# A nanobody against a gammaproteobacterial heme-binding protein

A lysine projects from a helix of this heme-binding protein from a Gammaproteobacteria bacterium, in a patch made more basic by nearby arginines. The rest of the site spans further helices and the C-terminal tail.

Target sequence: MKYKTGYLALIAALHLLFPMQFSYAQSMRPTLDSDAAQTIIEACKQKALENDWKMAIAIYDDRATLMAFLRMDGVKTGNVRIALLKAEAAASYGRPTKLWAERAEKNPAYLGLPAFPGFGGGEAIFTSDGTLLGGVGVSGSSDSNDAACAQAGILAAELQFQTN

Starting nanobody: QVQLQESGGGLVQAGGSLRLSCAVSGITVSSADMYWYRQAPGKQRELVAIILVGGETLYADSAKGRFTISRDNTKNTVYLQMDNLKPEDTAVYYCNAYYDDTNYWGQGTQVTVSS

The predicted pose of the binder on its target:
């Protein structure tokens, strides 16, 4: 009786210390949801209003597909397309678009890459542990101001635009 | 070789002020987006303040109205002025530069705010 009770307790304790791991045929990952996309747009819009900027703001997911878009009143039509391109590029390459502008100065062939706009103002969106969720693209002011709007949006959603 | 060195941390009473400095070498401070981050024990690193190449500044909500990021191009240095400090501001503060697809980090400076 002592050996049977002790043996069962040891087996149970071993199962608690070494849980069974199951292998899945697919992987799980976080995705950007529409509430986060809306938070990003609203915060960038508020930053733009505070600075008298007129912005087009595009949010793409990690499959480079449009999730949300805002055209503020008074933004030029050309900035709409540019915002979409910046969001696509940031989501596709997981990098701020200013990097490509810097690289294209040395080698203009970079401008021929797919979704490679050569302008700052696109920002990648990450989880706190560095998983890519998508991209924000902003156009309507200087490249630095466009980037500031995008970054303000990502911060308000409690997400990151840099990885560690 | 890009290097970042923070200084100016220490122990301060709640309501007090500190100014952090980040001395930058290997790049011109005005050619990179410059960041202050902080990390409290057991928490993830969080953004505090940004100064972009174009001069635009951004702040986390916890820092707005109390902290000010600035840069001095002649000294190649970025500053974080921290006013009205609170115990929840206790953390290691890191300077960061993003330049040419690379994040450069300082070693950090401890800020401790006593109640």
């Amino acid at each position: 009786m002592k050996y049977k009770t002790g043996y069962l307790a040891l087996i149970a304790a071993l199962h608690l210390l070494f849980p069974m791991q199951f292998s899945y045929a697919q992987s799980m990952r976080p995705t950007l949801d529409s509430d986060a996309a809306q938070t990003i747009i609203e915060a960038c819009k508020q930053k733009a209003l505070e600075n008298d900027w007129k912005m087009a703001i595009a949010i793409y997911d990690d499959r480079a597909t449009l999730m949300a878009f805002l055209r503020m009143d008074g933004v030029k039509t050309g900035n709409v397309r540019i915002a979409l391109l910046k969001a696509e590029a940031a989501a596709s390459y997981g990098r701020p678009t200013k990097l490509w502008a810097e690289r294209a100065e040395k080698n203009p062939a970079y401008l021929g890459l797919p979704a490679f706009p050569g302008f700052g103002g696109g920002e990648a969106i990450f989880t706190s542990d560095g998983t890519l969720l998508g991209g924000v693209g902003v156009s309507g002011s200087s490249d630095s101001n466009d980037a500031a709007c995008a970054q303000a949006g990502i911060l308000a959603a409690e997400l990151q635009f840099q990885t560690n | 070789q890009v290097q970042l060195q923070e200084s100016g941390g220490g122990l301060v009473q709640a309501g007090g002020s500190l100014r952090l400095s980040c001395a930058v070498s290997g790049i011109t401070v005005s050619s990179a987006d410059m960041y202050w981050y902080r990390q409290a024990p057991g928490k993830q690193r969080e953004l505090v303040a940004i100064i972009l190449v174009g001069g635009e500044t951004l702040y986390a909500d916890s820092a707005k109205g109390r902290f000010t990021i600035s840069r001095d191009n002649t000294k190649n240095t970025v500053y974080l002025q921290m006013d009205n400090l609170k115990p929840e501001d206790t953390a290691v503060y890191y300077c960061n530069a993003y330049y040419d697809d690379t994040n450069y980090w300082g070693q950090g400076t401890q800020v401790t705010v006593s109640s």

All structures and binding outcomes here come from computation, and none has been measured. Numbering runs sequentially along each chain, without an antibody scheme. Mutations are always in the nanobody, and the residues they contact belong to the target. Each variant is made from, and compared with, the best so far, called the working design.

## CDR2 and the basic patch

The first mutation, Ile50Thr, replaces a CDR2 side chain that rests against the target's Phe161. The modelled interface improves, and this becomes the working design. Thr50 only grazes Gln151 and Phe161, but the binder's Tyr35 gains a hydrogen bond to Gln151, and its Asn103 one to the Thr163 backbone. The smaller side chain may let its neighbours settle.

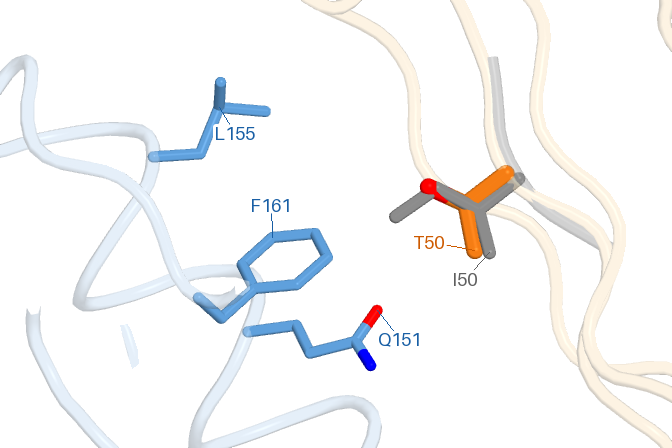
Ile50Thr beside Gln151, Leu155 and Phe161, with the old side chain gray, the new one orange and target residues blue. Throughout, dashed lines are the polar contacts of just the one model drawn; the text counts only contacts that most of the models share.

Val53Asp changes a CDR2 valine that just reaches Lys98, the projecting lysine. Predicted binding is improved, and the mutation is kept. Asp53 forms a salt bridge with Lys98, probably supplying a charge partner that valine cannot.

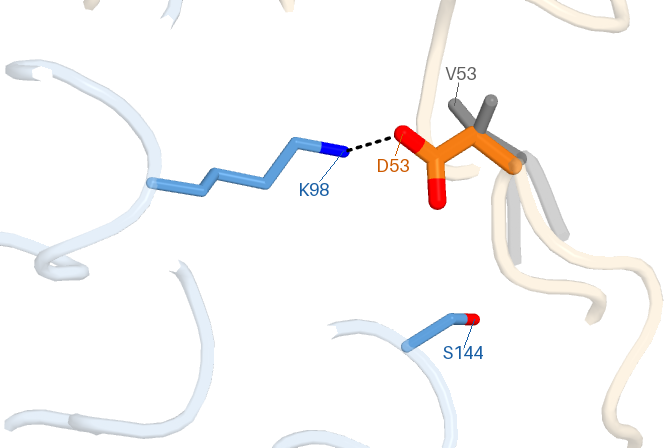
Val53Asp with target Lys98 and Ser144.

In CDR3, Asp101 lies against Arg95 and Leu99 and forms a salt bridge with Arg95. Lengthening it by Asp101Glu is expected to reduce affinity sharply. Glu101 pairs with both Arg95 and Arg103, but the binder's Asp100 trades Arg103 for Lys106 and sits near the like-charged Glu102. The extra reach seems to upset the neighbouring charge pairing.

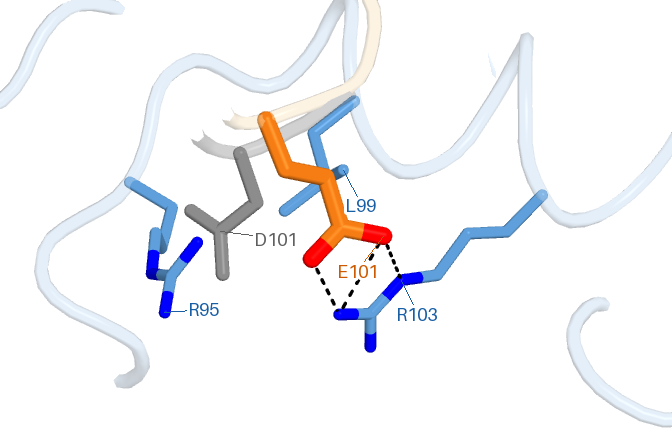
Asp101Glu with target Arg95, Leu99 and Arg103.

## Gln151, Phe161 and the flanking loops

Thr50Lys revisits the light contact with Gln151 and Phe161. The variant underperforms badly in silico. No reliable pose emerges, so its contacts are unknown, but a long, charged side chain plausibly fits poorly where threonine is comfortable.

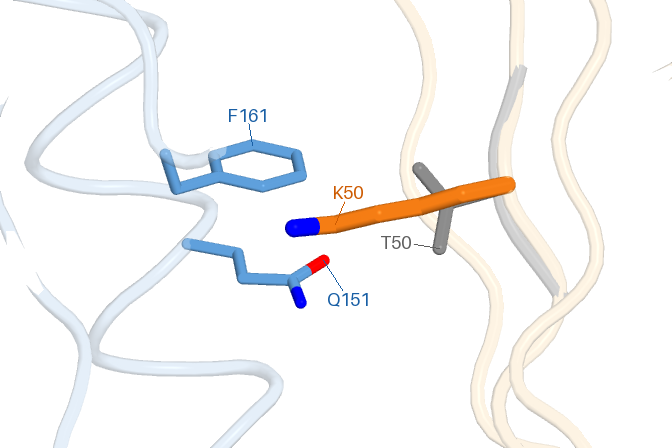
Thr50Lys laid onto the working design's pose, near target Gln151 and Phe161.

Tyr35Asn and Leu52His come together. Tyr35, in CDR1, hydrogen-bonds to Gln151 and lies against Phe161 and Gln162, while Leu52, in CDR2, covers Ala147 and Ala148. Predicted binding is greatly reduced, and the complex cannot be placed with confidence. Both mutations give up hydrophobic surface, and their effects cannot be separated.

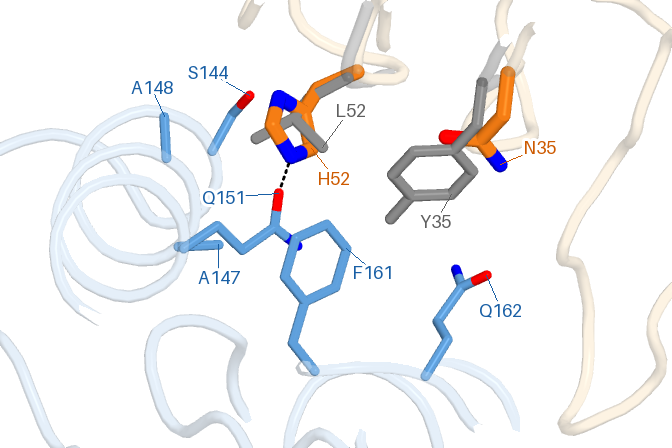
Tyr35Asn and Leu52His with target Ser144, Ala147, Ala148, Gln151, Phe161 and Gln162.

Tyr35Trp alone puts a larger ring at the same contact with Gln151, Phe161 and Gln162. The modelled interface deteriorates severely, leaving no dependable pose. The indole may be too bulky, and it lacks tyrosine's hydroxyl.

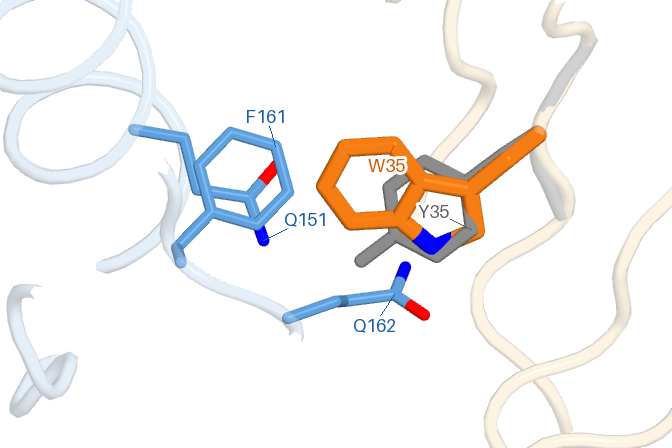
Tyr35Trp laid onto the working design's pose, near target Gln151, Phe161 and Gln162.

Gly54His adds a side chain where the CDR2 backbone hydrogen-bonds to Ser144. It is expected to reduce affinity substantially. His54 leans on Ser144, but the hydrogen bond is gone, suggesting that glycine permits a close backbone approach.

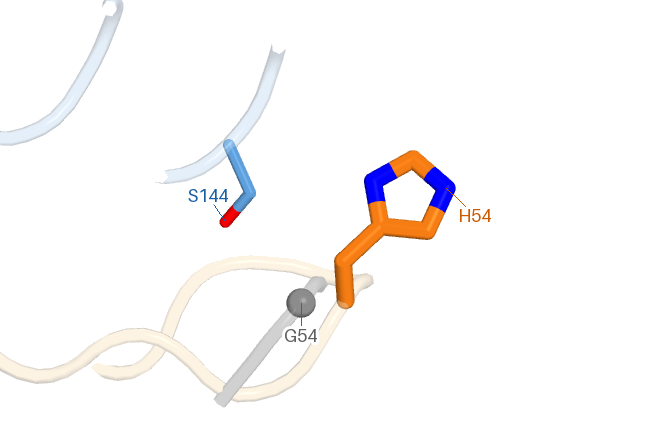
Gly54His with target Ser144.

The next variant combines Thr57Tyr, at a CDR2 backbone hydrogen bond to Lys47, with Asp100Thr, at the CDR3 salt bridge to Arg103. It underperforms by a wide margin in silico. Tyr57 merely brushes Lys47, Thr100 hardly meets Leu99 and Glu102, and the binder's Asn96 loses its hydrogen bond to Gln162. The lost polar links probably matter, though neither mutation can be blamed alone.

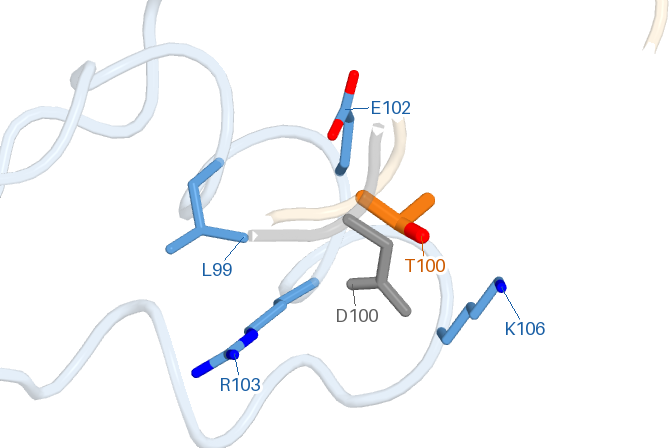
Asp100Thr with target Leu99, Glu102, Arg103 and Lys106.

Tyr35Phe removes only the hydroxyl from the residue that bonds to Gln151 and rests on Phe161 and Gln162. Predicted binding is much reduced, again without a trustworthy pose. Together with the tryptophan result, this suggests that the position needs both tyrosine's shape and its hydroxyl.

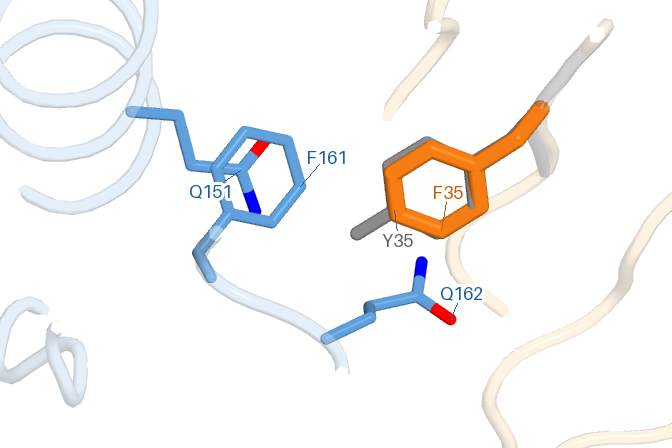
Tyr35Phe laid onto the working design's pose, near target Gln151, Phe161 and Gln162.

## Lys98 and its surroundings

Asp33Asn neutralizes a CDR1 residue that lies against Lys98 and forms a salt bridge with it. The modelled interface improves markedly, and the working design takes up the mutation. Asn33 still rests on Lys98, and the binder's Ser31 gains a backbone hydrogen bond to it. Its Asp53 now also packs against that lysine and hydrogen-bonds to Ser144. With Asp53 supplying the charge, a second carboxylate may have cost more in repulsion and desolvation than it returned.

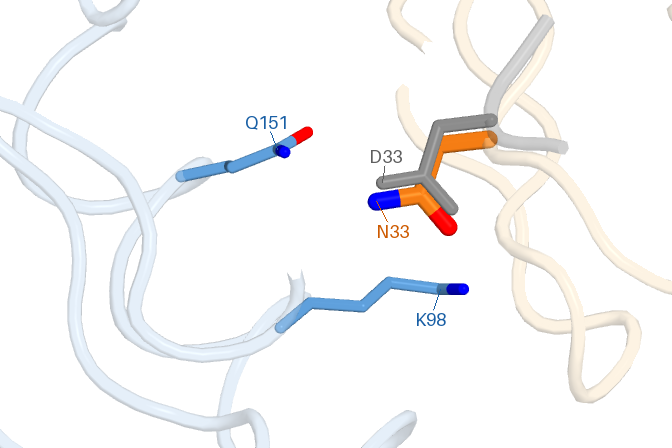
Asp33Asn with target Lys98 and Gln151.

Ser31Thr adds a methyl group to the CDR1 residue whose backbone now bonds to Lys98. Predicted binding is essentially unchanged, and serine stays. The bond persists, as befits a main-chain contact.

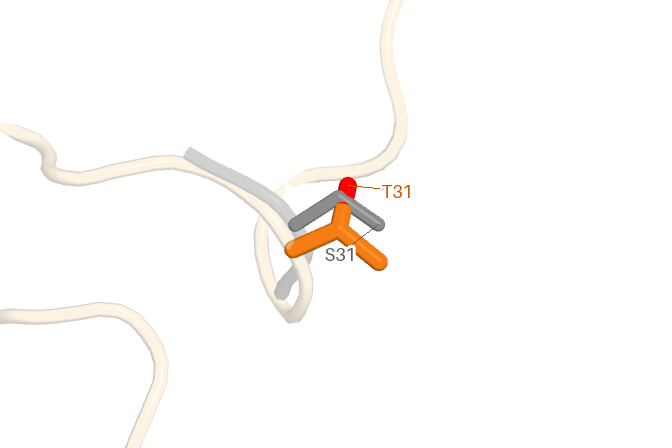
Ser31Thr, with no target residue close enough to be drawn.

Leu58His is paired with Asp101Arg. Leu58, in CDR2, nestles among Lys47, Ala148, Gln151 and Ala152, while Asp101 touches Leu99 and pairs with Arg95. The variant is expected to reduce affinity drastically, and its placement is uncertain. Arginine would face like charges and histidine would put polarity on a largely nonpolar patch, so either or both could be responsible.

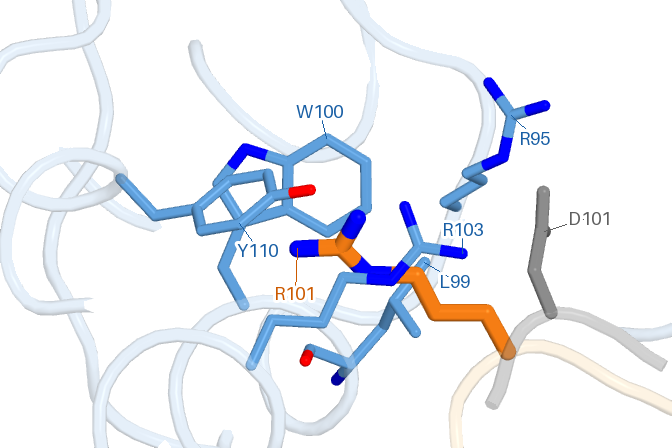
Asp101Arg laid onto the working design's pose, near target Arg95, Leu99, Trp100, Arg103 and Tyr110.

Ser31Ala strips the hydroxyl from the residue that holds Lys98 through its backbone. The variant performs about equally in silico and is not adopted. Ala31 makes the same bond, so the hydroxyl appears dispensable.

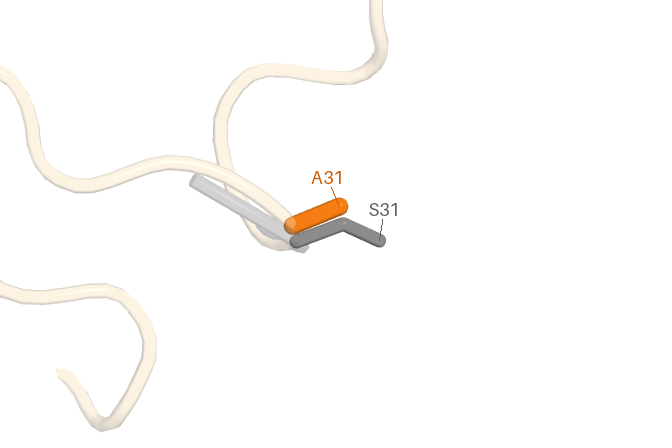
Ser31Ala, with no target residue close enough to be drawn.

## The Ala148 helix and the rim

Leu52Met, over Ala147 and Ala148, accompanies Tyr99Val, at a CDR3 residue lying against Glu102. The pair outperforms the working design in silico, and both are carried forward. Met52 keeps the alanine contacts and extends to Gln151, while Val99 scarcely touches Glu102 and the binder's Asp53 no longer packs against Lys98. Flexible methionine may follow the helix surface better, but neither mutation is tested alone.

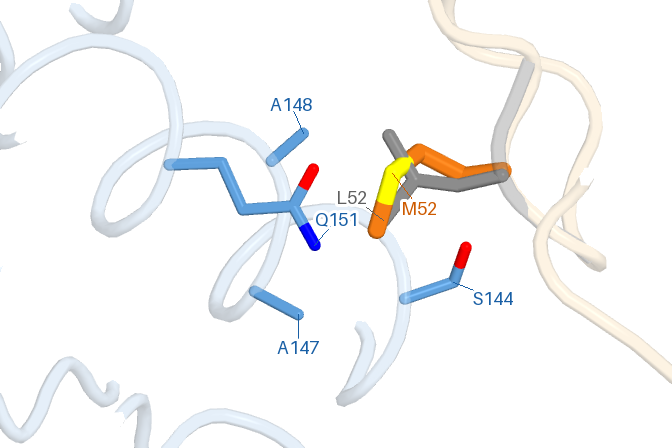
Leu52Met with target Ser144, Ala147, Ala148 and Gln151.

Asn33Tyr places an aromatic ring where asparagine rests on Lys98. The modelled interface holds roughly level, and asparagine remains. Tyr33 touches Ala147 as well as Lys98, which suggests that neutrality matters more here than size.

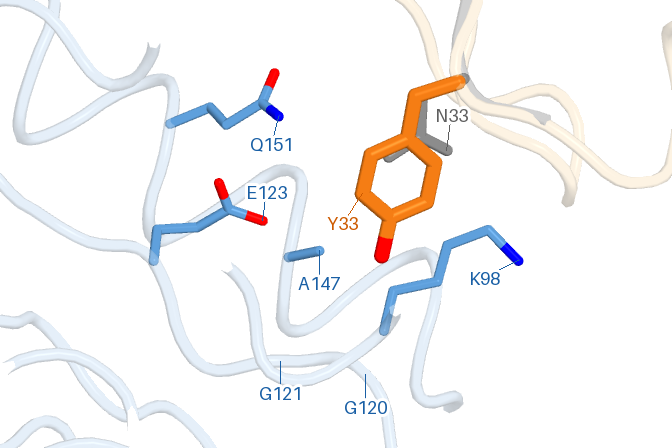
Asn33Tyr with target Lys98, Gly120, Gly121, Glu123, Ala147 and Gln151.

Glu56Arg reverses the charge of a CDR2 residue that pairs with Lys47 and lies against it, Trp53 and Ala148. Predicted binding is reduced. Arg56 still meets Trp53 and hydrogen-bonds to Asn51, but the salt bridge disappears and the binder's Leu58 loses its packing on Ala148. The new bond apparently cannot repay those losses.

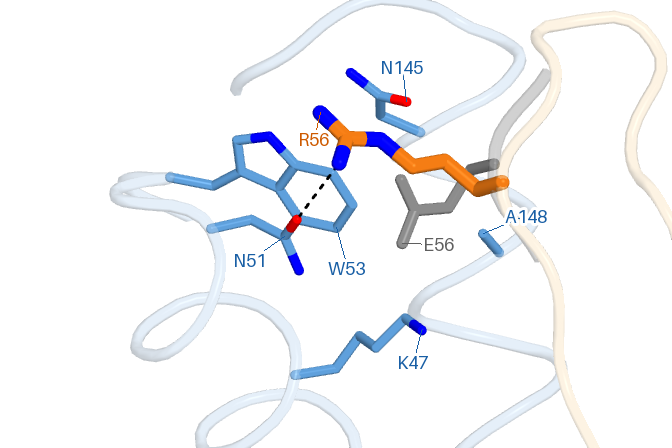
Glu56Arg with target Lys47, Asn51, Trp53, Asn145 and Ala148.

Ser31His brings a larger side chain to the backbone contact with Lys98. No real change in affinity is expected, and serine is retained. The bond survives again, consistent with a side chain that points away from the target.

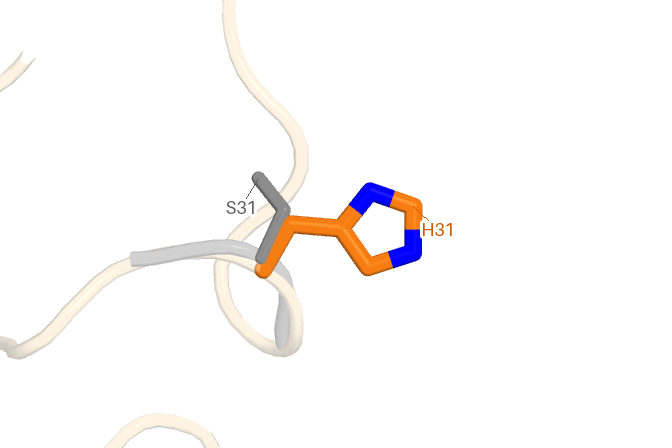
Ser31His, with no target residue close enough to be drawn.

Ala32Tyr enlarges a CDR1 residue at the fringe of Lys98. Predicted binding is about the same, so alanine stays. Tyr32 only skims Glu102, and the binder's Asp101 loses a salt bridge to Arg103 that it makes in the working design. The contacts do not explain why that loss costs so little.

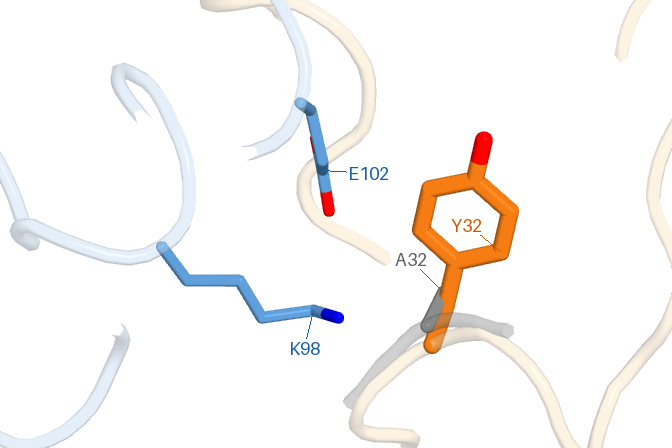
Ala32Tyr with target Lys98 and Glu102.

## What this target wants

The best design overall carries Asp33Asn, Ile50Thr, Leu52Met, Val53Asp and Tyr99Val. It far outperforms the starting nanobody in silico, and its interface is predicted with confidence.

Final nanobody: QVQLQESGGGLVQAGGSLRLSCAVSGITVSSANMYWYRQAPGKQRELVATIMDGGETLYADSAKGRFTISRDNTKNTVYLQMDNLKPEDTAVYYCNAYVDDTNYWGQGTQVTVSS

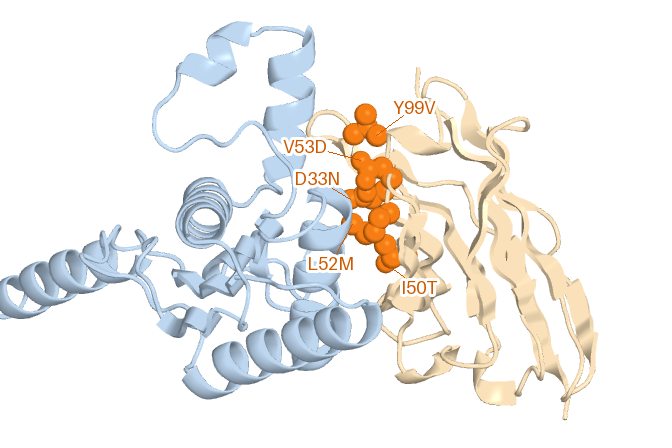
The final complex, with the target pale blue, the binder pale orange and side chains that differ from the start as orange spheres.

Against the target's Gln151 and Phe161, the predictions favor tyrosine at binder position 35 and a small threonine at 50. The binder's Tyr37 and Asn96 hydrogen-bond to Gln162 and its Leu47 covers Leu155 and Phe161, though none of these is varied. The helix bearing Ala147 and Ala148 appears to suit nonpolar side chains such as the binder's Met52 and Leu58, with Gly54 bringing the backbone up to Ser144.

The predictions also favor carefully placed acids: binder Asp53 for Lys98, Glu56 for Lys47, and Asp100 and Asp101 for Arg103 and Arg95. Position 33 does better neutral once Asp53 is present, while 31 and 32 tolerate the substitutions tried. The changes to avoid are positive charge at 50 or 56, and probably at 101, a longer acid at 101, bulk at 54, and replacement of Tyr35, even by another aromatic residue.